Client: The target is the phycoerythrin type III alpha subunit.

Target sequence: MKSAVTTVITSADASGRFPTISDLESVKGSFDRAPARLEAAEKLAVYIDKFTADALDEVYGKGGYEQANKDKCARDIHHYLRLINYCLVTGGTGPLDEWGIAGMREVIRAQLLPTAAYIEAFIFIRDSIDVPGQMGQQAATEFKALLDYLINALA

Starting minibinder: MSYDKMQEIGSKASDIVELIFELAEKAANSDNKEEYKKKMREQYKIVVDLLEENLKDYPEYVKSAKEDLKKLLDYFLKQ

This is the structural model for those sequences.
Amino acid sequence: MKSAVTTVITSADASGRFPTISDLESVKGSFDRAPARLEAAEKLAVYIDKFTADALDEVYGKGGYEQANKDKCARDIHHYLRLINYCLVTGGTGPLDEWGIAGMREVIRAQLLPTAAYIEAFIFIRDSIDVPGQMGQQAATEFKALLDYLINALA
Amino acid sequence: MSYDKMQEIGSKASDIVELIFELAEKAANSDNKEEYKKKMREQYKIVVDLLEENLKDYPEYVKSAKEDLKKLLDYFLKQ
């Protein structure tokens, strides 16, 4: 999903109708939630390497996946977390939609990558007790919403 | 900057977006469209100045927010 403003404009153009006040609530909400998003972006930038390492240690430490794939999976997870960081800063899901998700299916298909390992890693990061403690409750909510979006796109 | 101050800036920006929408509605329903469009441009400048002056530590956010607000303004000015 692109930014809230782009979404409103695109929908209004497609329908040929003037936006409603209800359409603008998402734009207004984006400004209201920016503090939480920027807090999440700051903390994610600090912890991105630790989140990546912990998730891959968990997923590949329990067995069931080839260890030869661990380093590539880690680099991919790190890349997607950087895209989430940009989404937090700018609002919406545009960076993920354009740069992450659009190419993801082709990479999986071409390289026989273990999609389940990626999903498990993102779920581990989302559900880690340390996430709320590291960034606060409202910031964690914004971060987890983007992780949910990505997890659902992979599923 | 404190979380409370950032919330105040966000709330003010949200209020200005709503005002721009109200002005756009009035322009759409008025023979005096240019008066309302002038006011929309003034409110756009106010919200941009607010963001630039208060969120200097977040230049990528400010840039993105200004671009989105400009898209919204340009869309409403064309109606």
């Amino acid at each position: 999903m692109k930014s809230a403003v782009t979404t409103v404009i695109t929908s209004a153009d497609a329908s040929g109708r003037f936006p409603t006040i209800s359409d603008l609530e998402s734009v207004k909400g984006s400004f209201d939630r920016a503090p939480a998003r920027l807090e999440a972006a700051e903390k994610l930038a600090v912890y991105i390497d630790k989140f990546t390492a912990d998730a891959l240690d968990e997923v590949y430490g329990k067995g069931g996946y080839e260890q030869a794939n661990k380093d590539k999976c880690a680099r991919d997870i790190h890349h997607y977390l950087r895209l989430i960081n940009y989404c937090l800063v700018t609002g919406g899901t545009g960076p993920l939609d354009e740069w992450g998700i659009a190419g993801m299916r082709e990479v999986i298909r071409a390289q026989l990558l273990p999609t389940a390992a990626y999903i498990e890693a993102f779920i581990f990061i989302r559900d880690s007790i340390d996430v709320p403690g590291q960034m606060g409750q409202q910031a964690a909510t914004e971060f987890k919403a983007l992780l949910d979006y990505l997890i659902n796109a992979l599923a | 900057m404190s979380y409370d101050k950032m919330q105040e800036i966000g709330s003010k920006a949200s209020d200005i977006v709503e005002l721009i929408f109200e002005l756009a509605e009035k322009a759409a329903n008025s023979d005096n469209k240019e008066e309302y469009k002038k006011k929309m441009r003034e409110q756009y400048k106010i919200v941009v100045d607010l963001l630039e002056e208060n969120l200097k530590d977040y230049p990528e956010y400010v840039k993105s927010a200004k671009e989105d607000l400009k898209k919204l303004l340009d869309y409403f000015l064309k109606q």

Consultant: All the structures and binding effects here are computed estimates, which experiments would have to confirm.

Client: The first trial swaps binder tyrosine 61 to isoleucine. The tyrosine, in helix 3, rests against target Ala34, Leu38 and Val89. Before I order it, does this hurt binding?

Consultant: Yes, predicted binding suffers badly, and no reliable pose emerges. A short, branched side chain probably cannot cover this nonpolar patch as the ring does. The starting design remains the parent, the best so far, on which each trial builds.

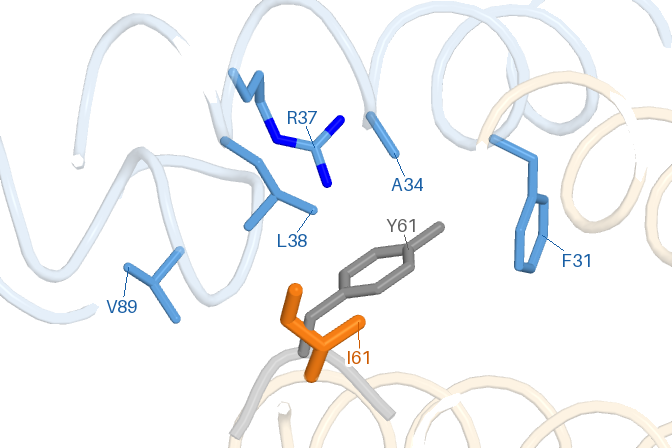
Tyrosine 61 to isoleucine, with the old side chain gray, the new one orange and target residues, including Ala34, Leu38 and Val89, blue. Only one of the repeated predictions is pictured each time, with dashes for its possible hydrogen bonds; the text goes by what most predictions agree on, which may be fewer bonds.

Client: Binder Leu72, also in helix 3, touches target Val5. How does leucine 72 to lysine alter recognition?

Consultant: Predicted recognition worsens sharply, leaving the binder's placement uncertain. A charge beside a nonpolar valine is plausibly costly, and the leucine stays.

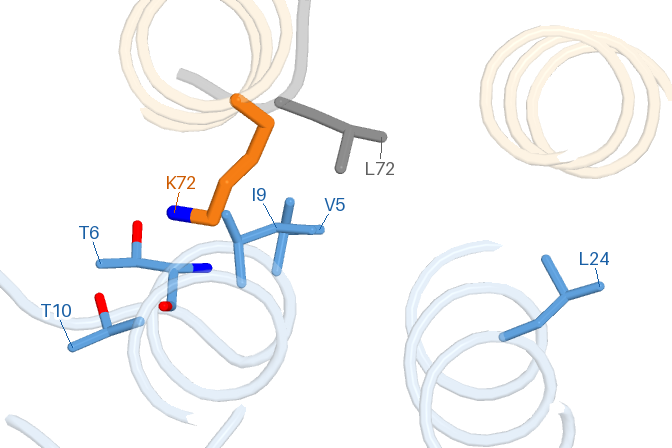
Leucine 72 to lysine, near target Val5 and Ile9.

Client: Binder Tyr3, in helix 1, lies on target Pro35 and Ala36 and hydrogen bonds to Gln138. What would you expect from tyrosine 3 to methionine with tyrosine 61 to valine?

Consultant: Expect much weaker binding, with no dependable pose. Valine may share isoleucine's shortcoming at 61, and methionine cannot replace a hydroxyl, but their effects cannot be separated. Neither is kept.

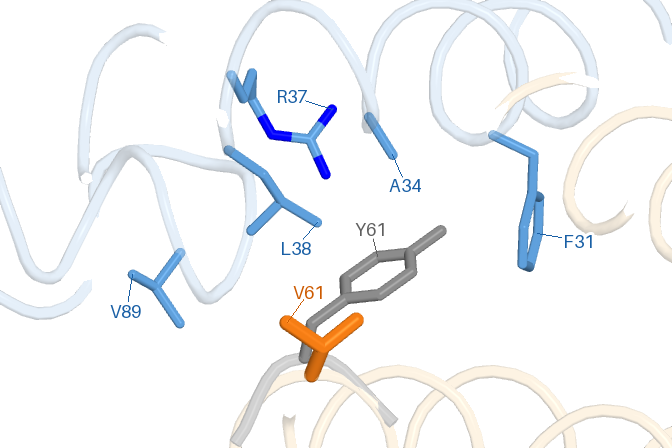
Tyrosine 61 to valine, near target Ala34, Leu38 and Val89.

Client: True or false: at that same patch, binder tyrosine 61 to tryptophan binds less tightly than the parent.

Consultant: True, it is predicted to bind less tightly. Tryptophan keeps target Ala34 and Val89 and reaches Phe31 and Thr90, but loses Leu38. Binder Gln7 and Tyr58 also stop packing against target Pro35 and Glu42, respectively. The bulkier ring may nudge the binder out of position, and it is dropped.

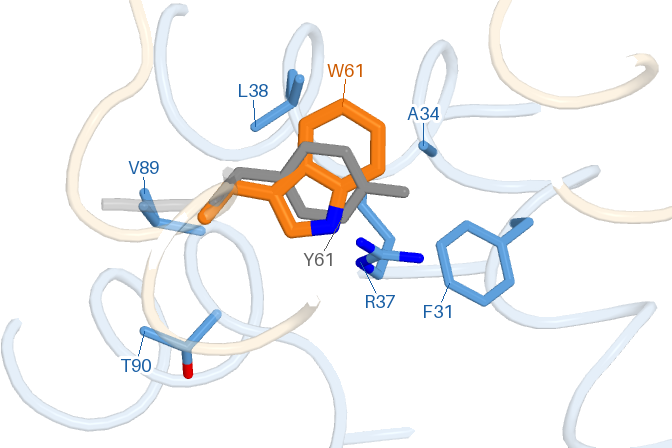
Tyrosine 61 to tryptophan, near target Phe31, Leu38 and Thr90.

Client: Binder Ala24, in helix 1, only grazes target Phe18. Does alanine 24 to glycine hurt binding?

Consultant: No, it is predicted to be essentially neutral. Glycine grazes the same ring and a few contacts shift elsewhere, so the methyl group seems to contribute little. The parent is unchanged.

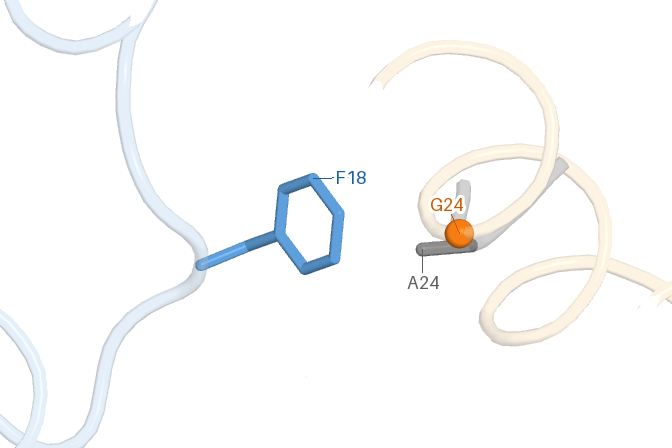
Alanine 24 to glycine, beside target Phe18.

Client: Binder Phe76, in helix 3, leans on target Phe18. How does recognition change with phenylalanine 76 to valine plus tyrosine 61 to phenylalanine at the target's Leu38 patch?

Consultant: It worsens greatly in the prediction, and no trustworthy pose remains. Losing a ring at one site or a hydroxyl at the other could each contribute. Both swaps are discarded.

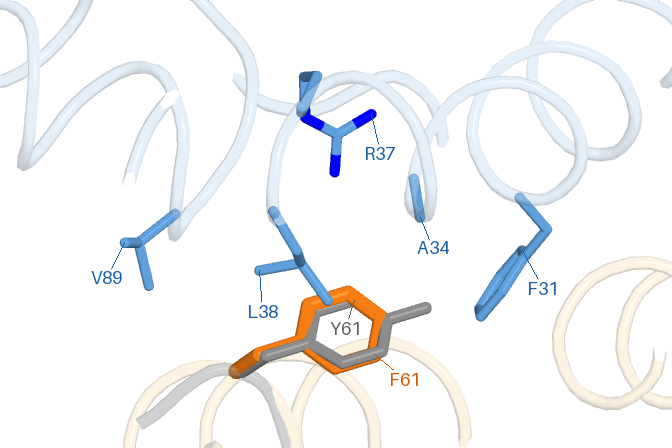
Tyrosine 61 to phenylalanine, near target Ala34, Leu38 and Val89.

Client: Binder Glu18, in helix 1, touches target Ile21 and forms a salt bridge with Lys28. What would you expect from glutamate 18 to aspartate with tyrosine 61 to serine?

Consultant: Expect far weaker binding. Aspartate keeps the bridge but loses target Ile21. Serine hydrogen bonds to the backbone of target Val89 but gives up Ala34 and Leu38. That uncovered patch is the likelier problem, though this pair cannot prove it. The parent stands.

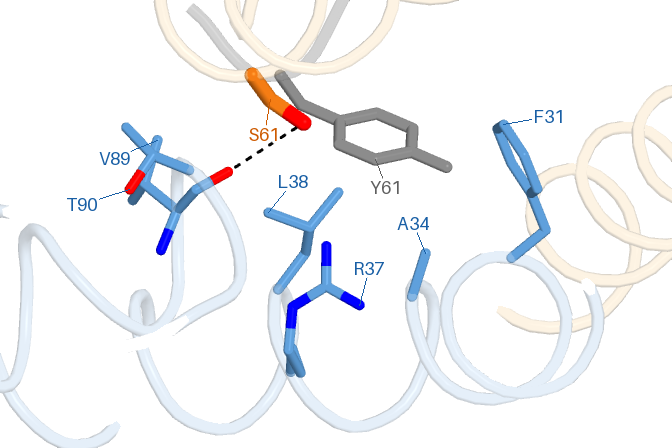
Tyrosine 61 to serine, near target Ala34, Leu38 and Val89.

Client: Binder Ala13 and Val17, in helix 1, both meet target Phe31. True or false: alanine 13 to tyrosine with valine 17 to serine loosens binding.

Consultant: True, predicted binding is much looser, with no clear placement. Tyrosine may crowd the target's ring, or serine may deprive it of a nonpolar partner. Neither is carried forward.

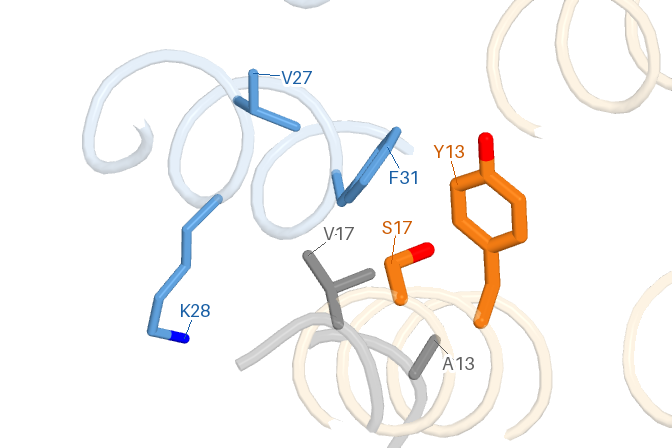
Alanine 13 to tyrosine and valine 17 to serine, near target Val27, Lys28 and Phe31.

Client: Binder Phe21, in helix 1, covers target Phe18 through Ile21 and Leu24, while binder Phe76 shares that Phe18. Would ordering phenylalanine 21 to tyrosine with phenylalanine 76 to methionine cost me binding?

Consultant: Yes, predicted binding suffers. Tyrosine hydrogen bonds to the backbone of target Pro19 and Ile21, but methionine leaves Phe18 and only brushes Leu24. Binder Glu25 also loses target Phe18. The new bonds may not repay the lost packing, and both phenylalanines stay.

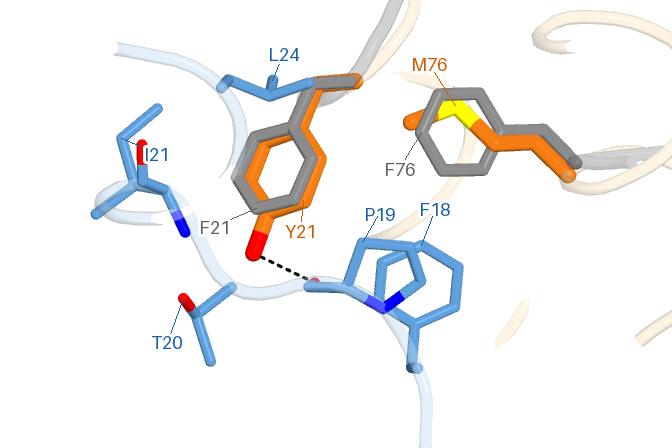
Phenylalanine 21 to tyrosine and phenylalanine 76 to methionine, near target Phe18, Pro19, Ile21 and Leu24.

Client: In binder helix 1, Ala28 has no lasting contact and Ala24 skims target Phe18. How does alanine 24 to glycine with alanine 28 to tyrosine alter recognition?

Consultant: Predicted recognition improves, and this becomes the parent. Tyrosine settles against target Phe18. Among other shifts, binder Ser14 gains a hydrogen bond to target Asp32, while binder Ala13 leaves target Phe31. Since the glycine alone is neutral, the added ring probably supplies the gain, though glycine might help accommodate it.

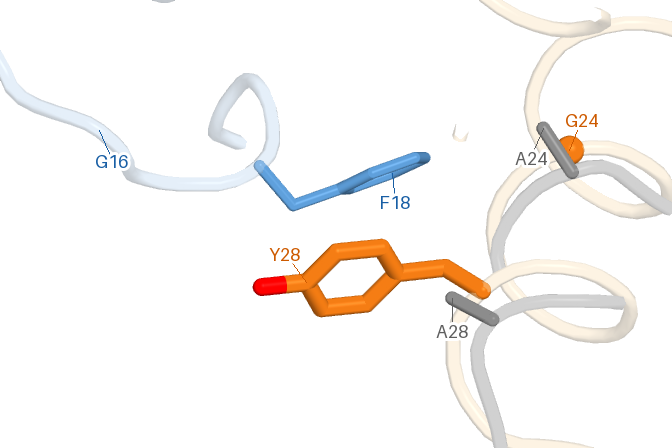
Alanine 24 to glycine and alanine 28 to tyrosine, near target Gly16 and Phe18.

Client: Binder Gly10, in helix 1, scarcely reaches target Phe31 and Asp32. What would you expect from glycine 10 to serine?

Consultant: Expect stronger binding, probably. Serine sits against target Pro35, so it may fill a small gap, and replacing flexible glycine may also steady the helix. It joins Gly24 and Tyr28 in the new parent.

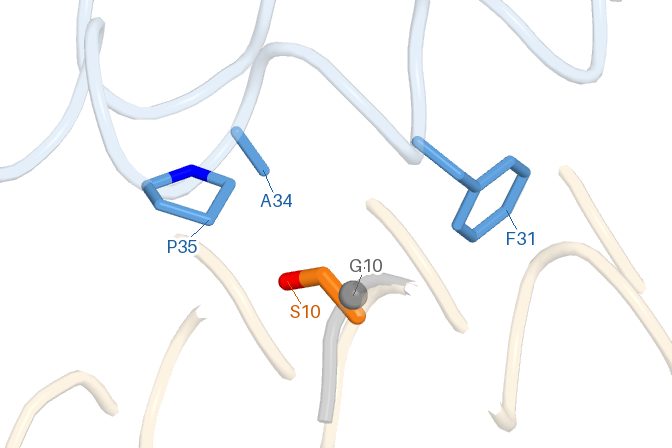
Glycine 10 to serine, near target Phe31, Ala34 and Pro35.

Client: In binder helix 3, Lys78 has no regular partner, and Tyr75 covers target Ile9, Ala12 and Pro19. True or false: tyrosine 75 to phenylalanine with lysine 78 to arginine weakens binding.

Consultant: False; predicted binding is roughly equal. Phenylalanine covers the same residues, suggesting the hydroxyl is dispensable. Arginine forms a salt bridge with target Asp13, while binder Phe76 loses target Pro19. With no net gain, the parent stays.

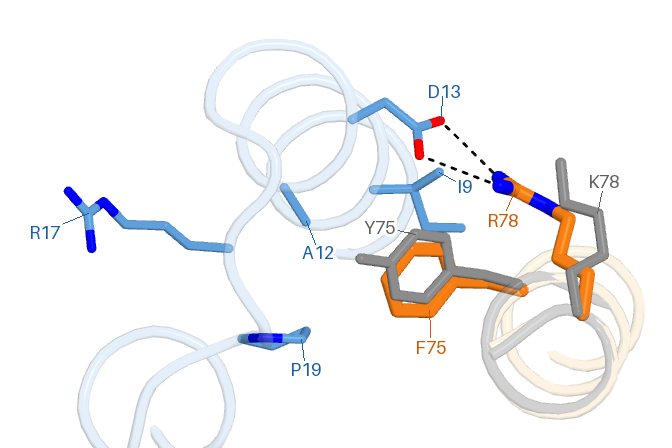
Tyrosine 75 to phenylalanine and lysine 78 to arginine, near target Ile9, Ala12, Asp13 and Pro19.

Client: Binder Ser10 now touches target Pro35. Before serine 10 to alanine goes on the order sheet, does it hurt?

Consultant: No, the computed effect is essentially neutral. Alanine touches the same proline, so the advantage over glycine probably needs no hydroxyl. The parent keeps serine.

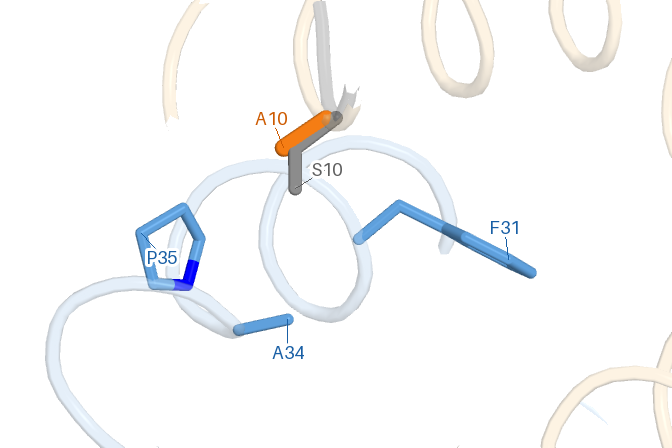
Serine 10 to alanine, near target Ala34 and Pro35.

Client: Binder Tyr61 lies on the target's Leu38 patch, and binder Tyr75 on its Ile9 patch. How does tyrosine 61 to tryptophan with tyrosine 75 to leucine affect recognition?

Consultant: Modelled recognition becomes far worse. Tryptophan keeps its patch this time and adds target Phe31, but leucine holds only target Pro19, losing Ile9 and Ala12. Binder Ser64 also stops packing against target Thr90. Tryptophan alone hurts the earlier parent, and losing the ring at 75 may compound that, despite new contacts elsewhere. Neither is kept.

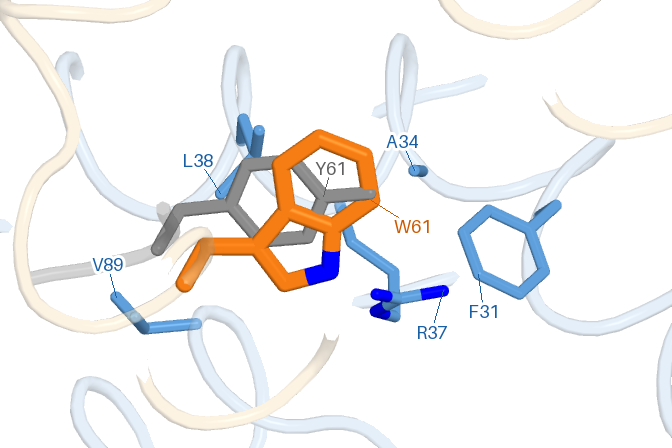
Tyrosine 61 to tryptophan, near target Phe31, Ala34, Leu38 and Val89.

Client: Binder Met6, in helix 1, spans target Pro35 and Leu38, and binder Ser10 shares that proline. What would you expect from methionine 6 to alanine with serine 10 to glutamine?

Consultant: Expect roughly unchanged binding. Alanine loses target Leu38, while glutamine adds target Ala34 and a hydrogen bond to the Phe31 backbone. These may cancel, or both may matter little. The parent remains.

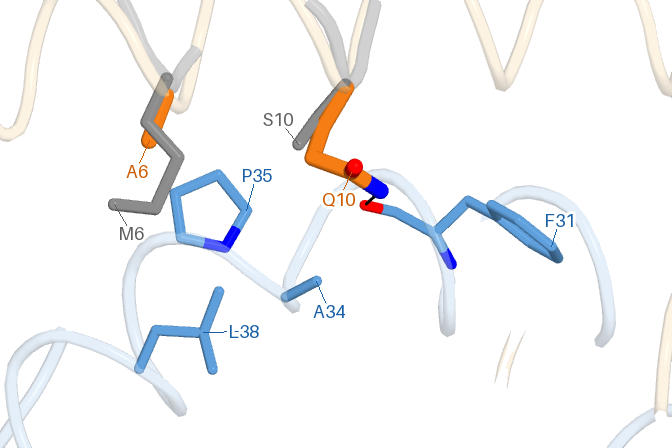
Methionine 6 to alanine and serine 10 to glutamine, near target Phe31, Ala34, Pro35 and Leu38.

Client: Binder Lys12, in helix 1, makes no consistent contact. True or false: lysine 12 to glutamate binds less tightly than the parent.

Consultant: False; computed binding is about equal. Glutamate also stays clear of the target, which probably explains why reversing the charge does so little. The swap is not adopted.

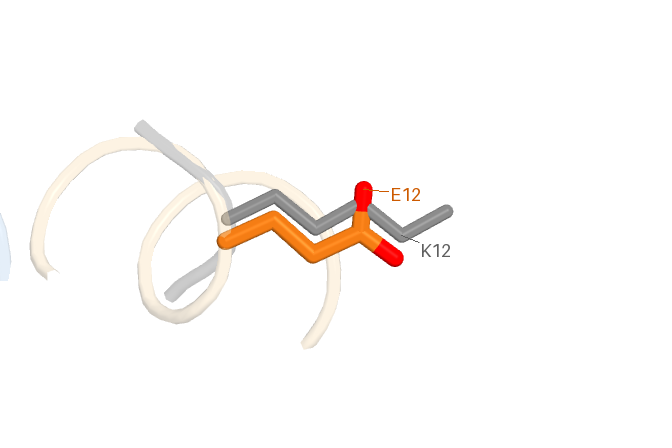
Lysine 12 to glutamate, with no target residue near enough to draw.

Client: Returning to binder Met6, against target Pro35 and Leu38, would methionine 6 to arginine hurt binding?

Consultant: No, it is essentially neutral in the prediction. Arginine keeps both contacts and adds a salt bridge with target Glu39, which may only repay the cost of drawing the charges away from water. Methionine stays.

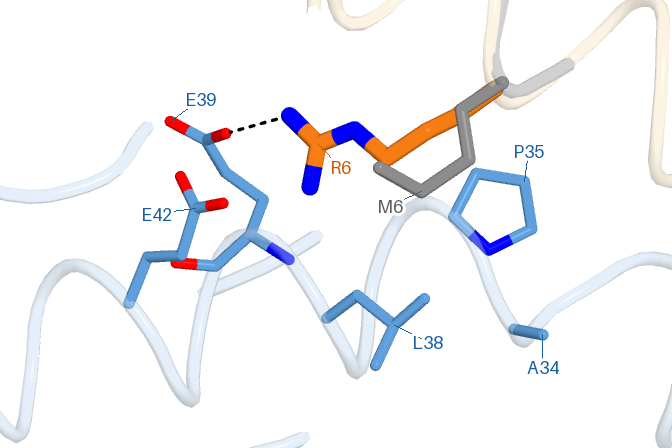
Methionine 6 to arginine, near target Pro35, Leu38 and Glu39.

Client: Binder Tyr61 still meets target Ala34, Leu38 and Val89. How does tyrosine 61 to phenylalanine alter recognition on its own?

Consultant: Predicted recognition worsens, so tyrosine stays. Phenylalanine touches the same residues, and binder Ala13 even regains target Phe31. The hydroxyl seems to matter, but the contacts do not explain why.

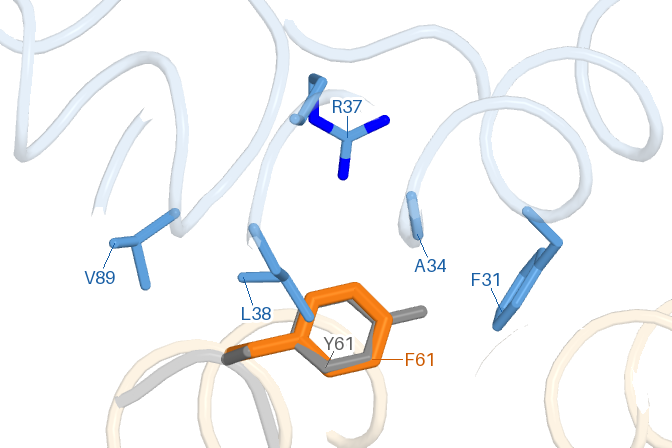
Tyrosine 61 to phenylalanine, near target Ala34, Arg37, Leu38 and Val89.

Client: Binder Asp68, in helix 3, hydrogen bonds to target Ser3 and touches Val5, while binder Ser10 meets target Pro35. What would you expect from serine 10 to lysine with aspartate 68 to leucine?

Consultant: Expect much weaker binding, without a credible pose. Leucine cannot make aspartate's hydrogen bond, and charged lysine may fit poorly beside the proline. Either could be responsible, and both are dropped.

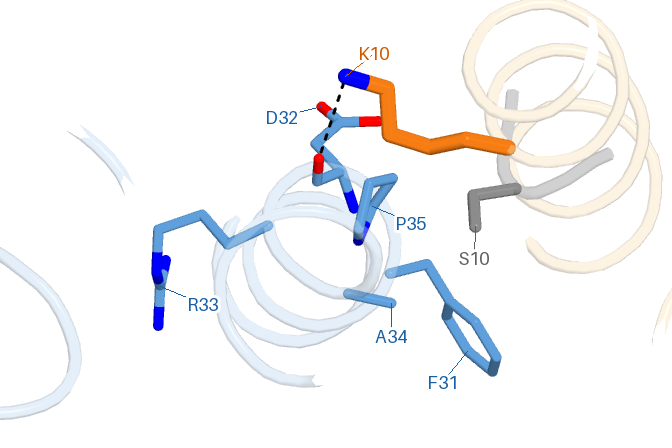
Serine 10 to lysine, near target Phe31, Asp32 and Pro35.

Client: Which design comes out best overall?

Consultant: The one carrying glycine 10 to serine, alanine 24 to glycine and alanine 28 to tyrosine. It is predicted to bind far better than the start, with a confidently modelled interface.

Final sequence: MSYDKMQEISSKASDIVELIFELGEKAYNSDNKEEYKKKMREQYKIVVDLLEENLKDYPEYVKSAKEDLKKLLDYFLKQ

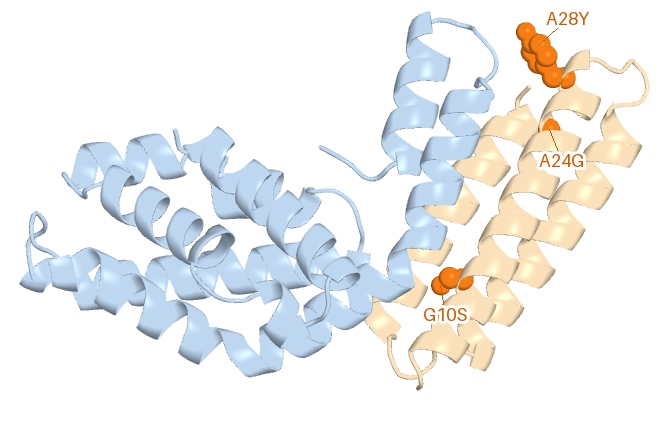
The final complex, with the target pale blue, the binder pale orange and side chains that differ from the start as orange spheres.

Client: What does this target want from a binder?

Consultant: The predictions favor aromatic rings on its nonpolar patches. Binder position 61, against target Ala34, Leu38 and Val89, prefers tyrosine: phenylalanine and tryptophan fare worse, and isoleucine far worse. Around target Phe18 and Pro19, they favor binder Tyr28, seen only alongside Gly24, together with Phe76 and a ring at 75. Beside target Pro35, binder position 10 does well with a small side chain, serine or alanine, in place of glycine.

They also favor keeping binder Tyr3 by target Pro35, Ala13 and Val17 near target Phe31, Phe21 on target Leu24, and Asp68 bonded to target Ser3. That evidence, like that for 75 and 76, comes only from paired swaps. Binder positions 6, 12 and 78 appear tolerant, but extra salt bridges bring no evident gain. Avoid lysine in place of binder Leu72, and avoid giving up ring packing for a new hydrogen bond.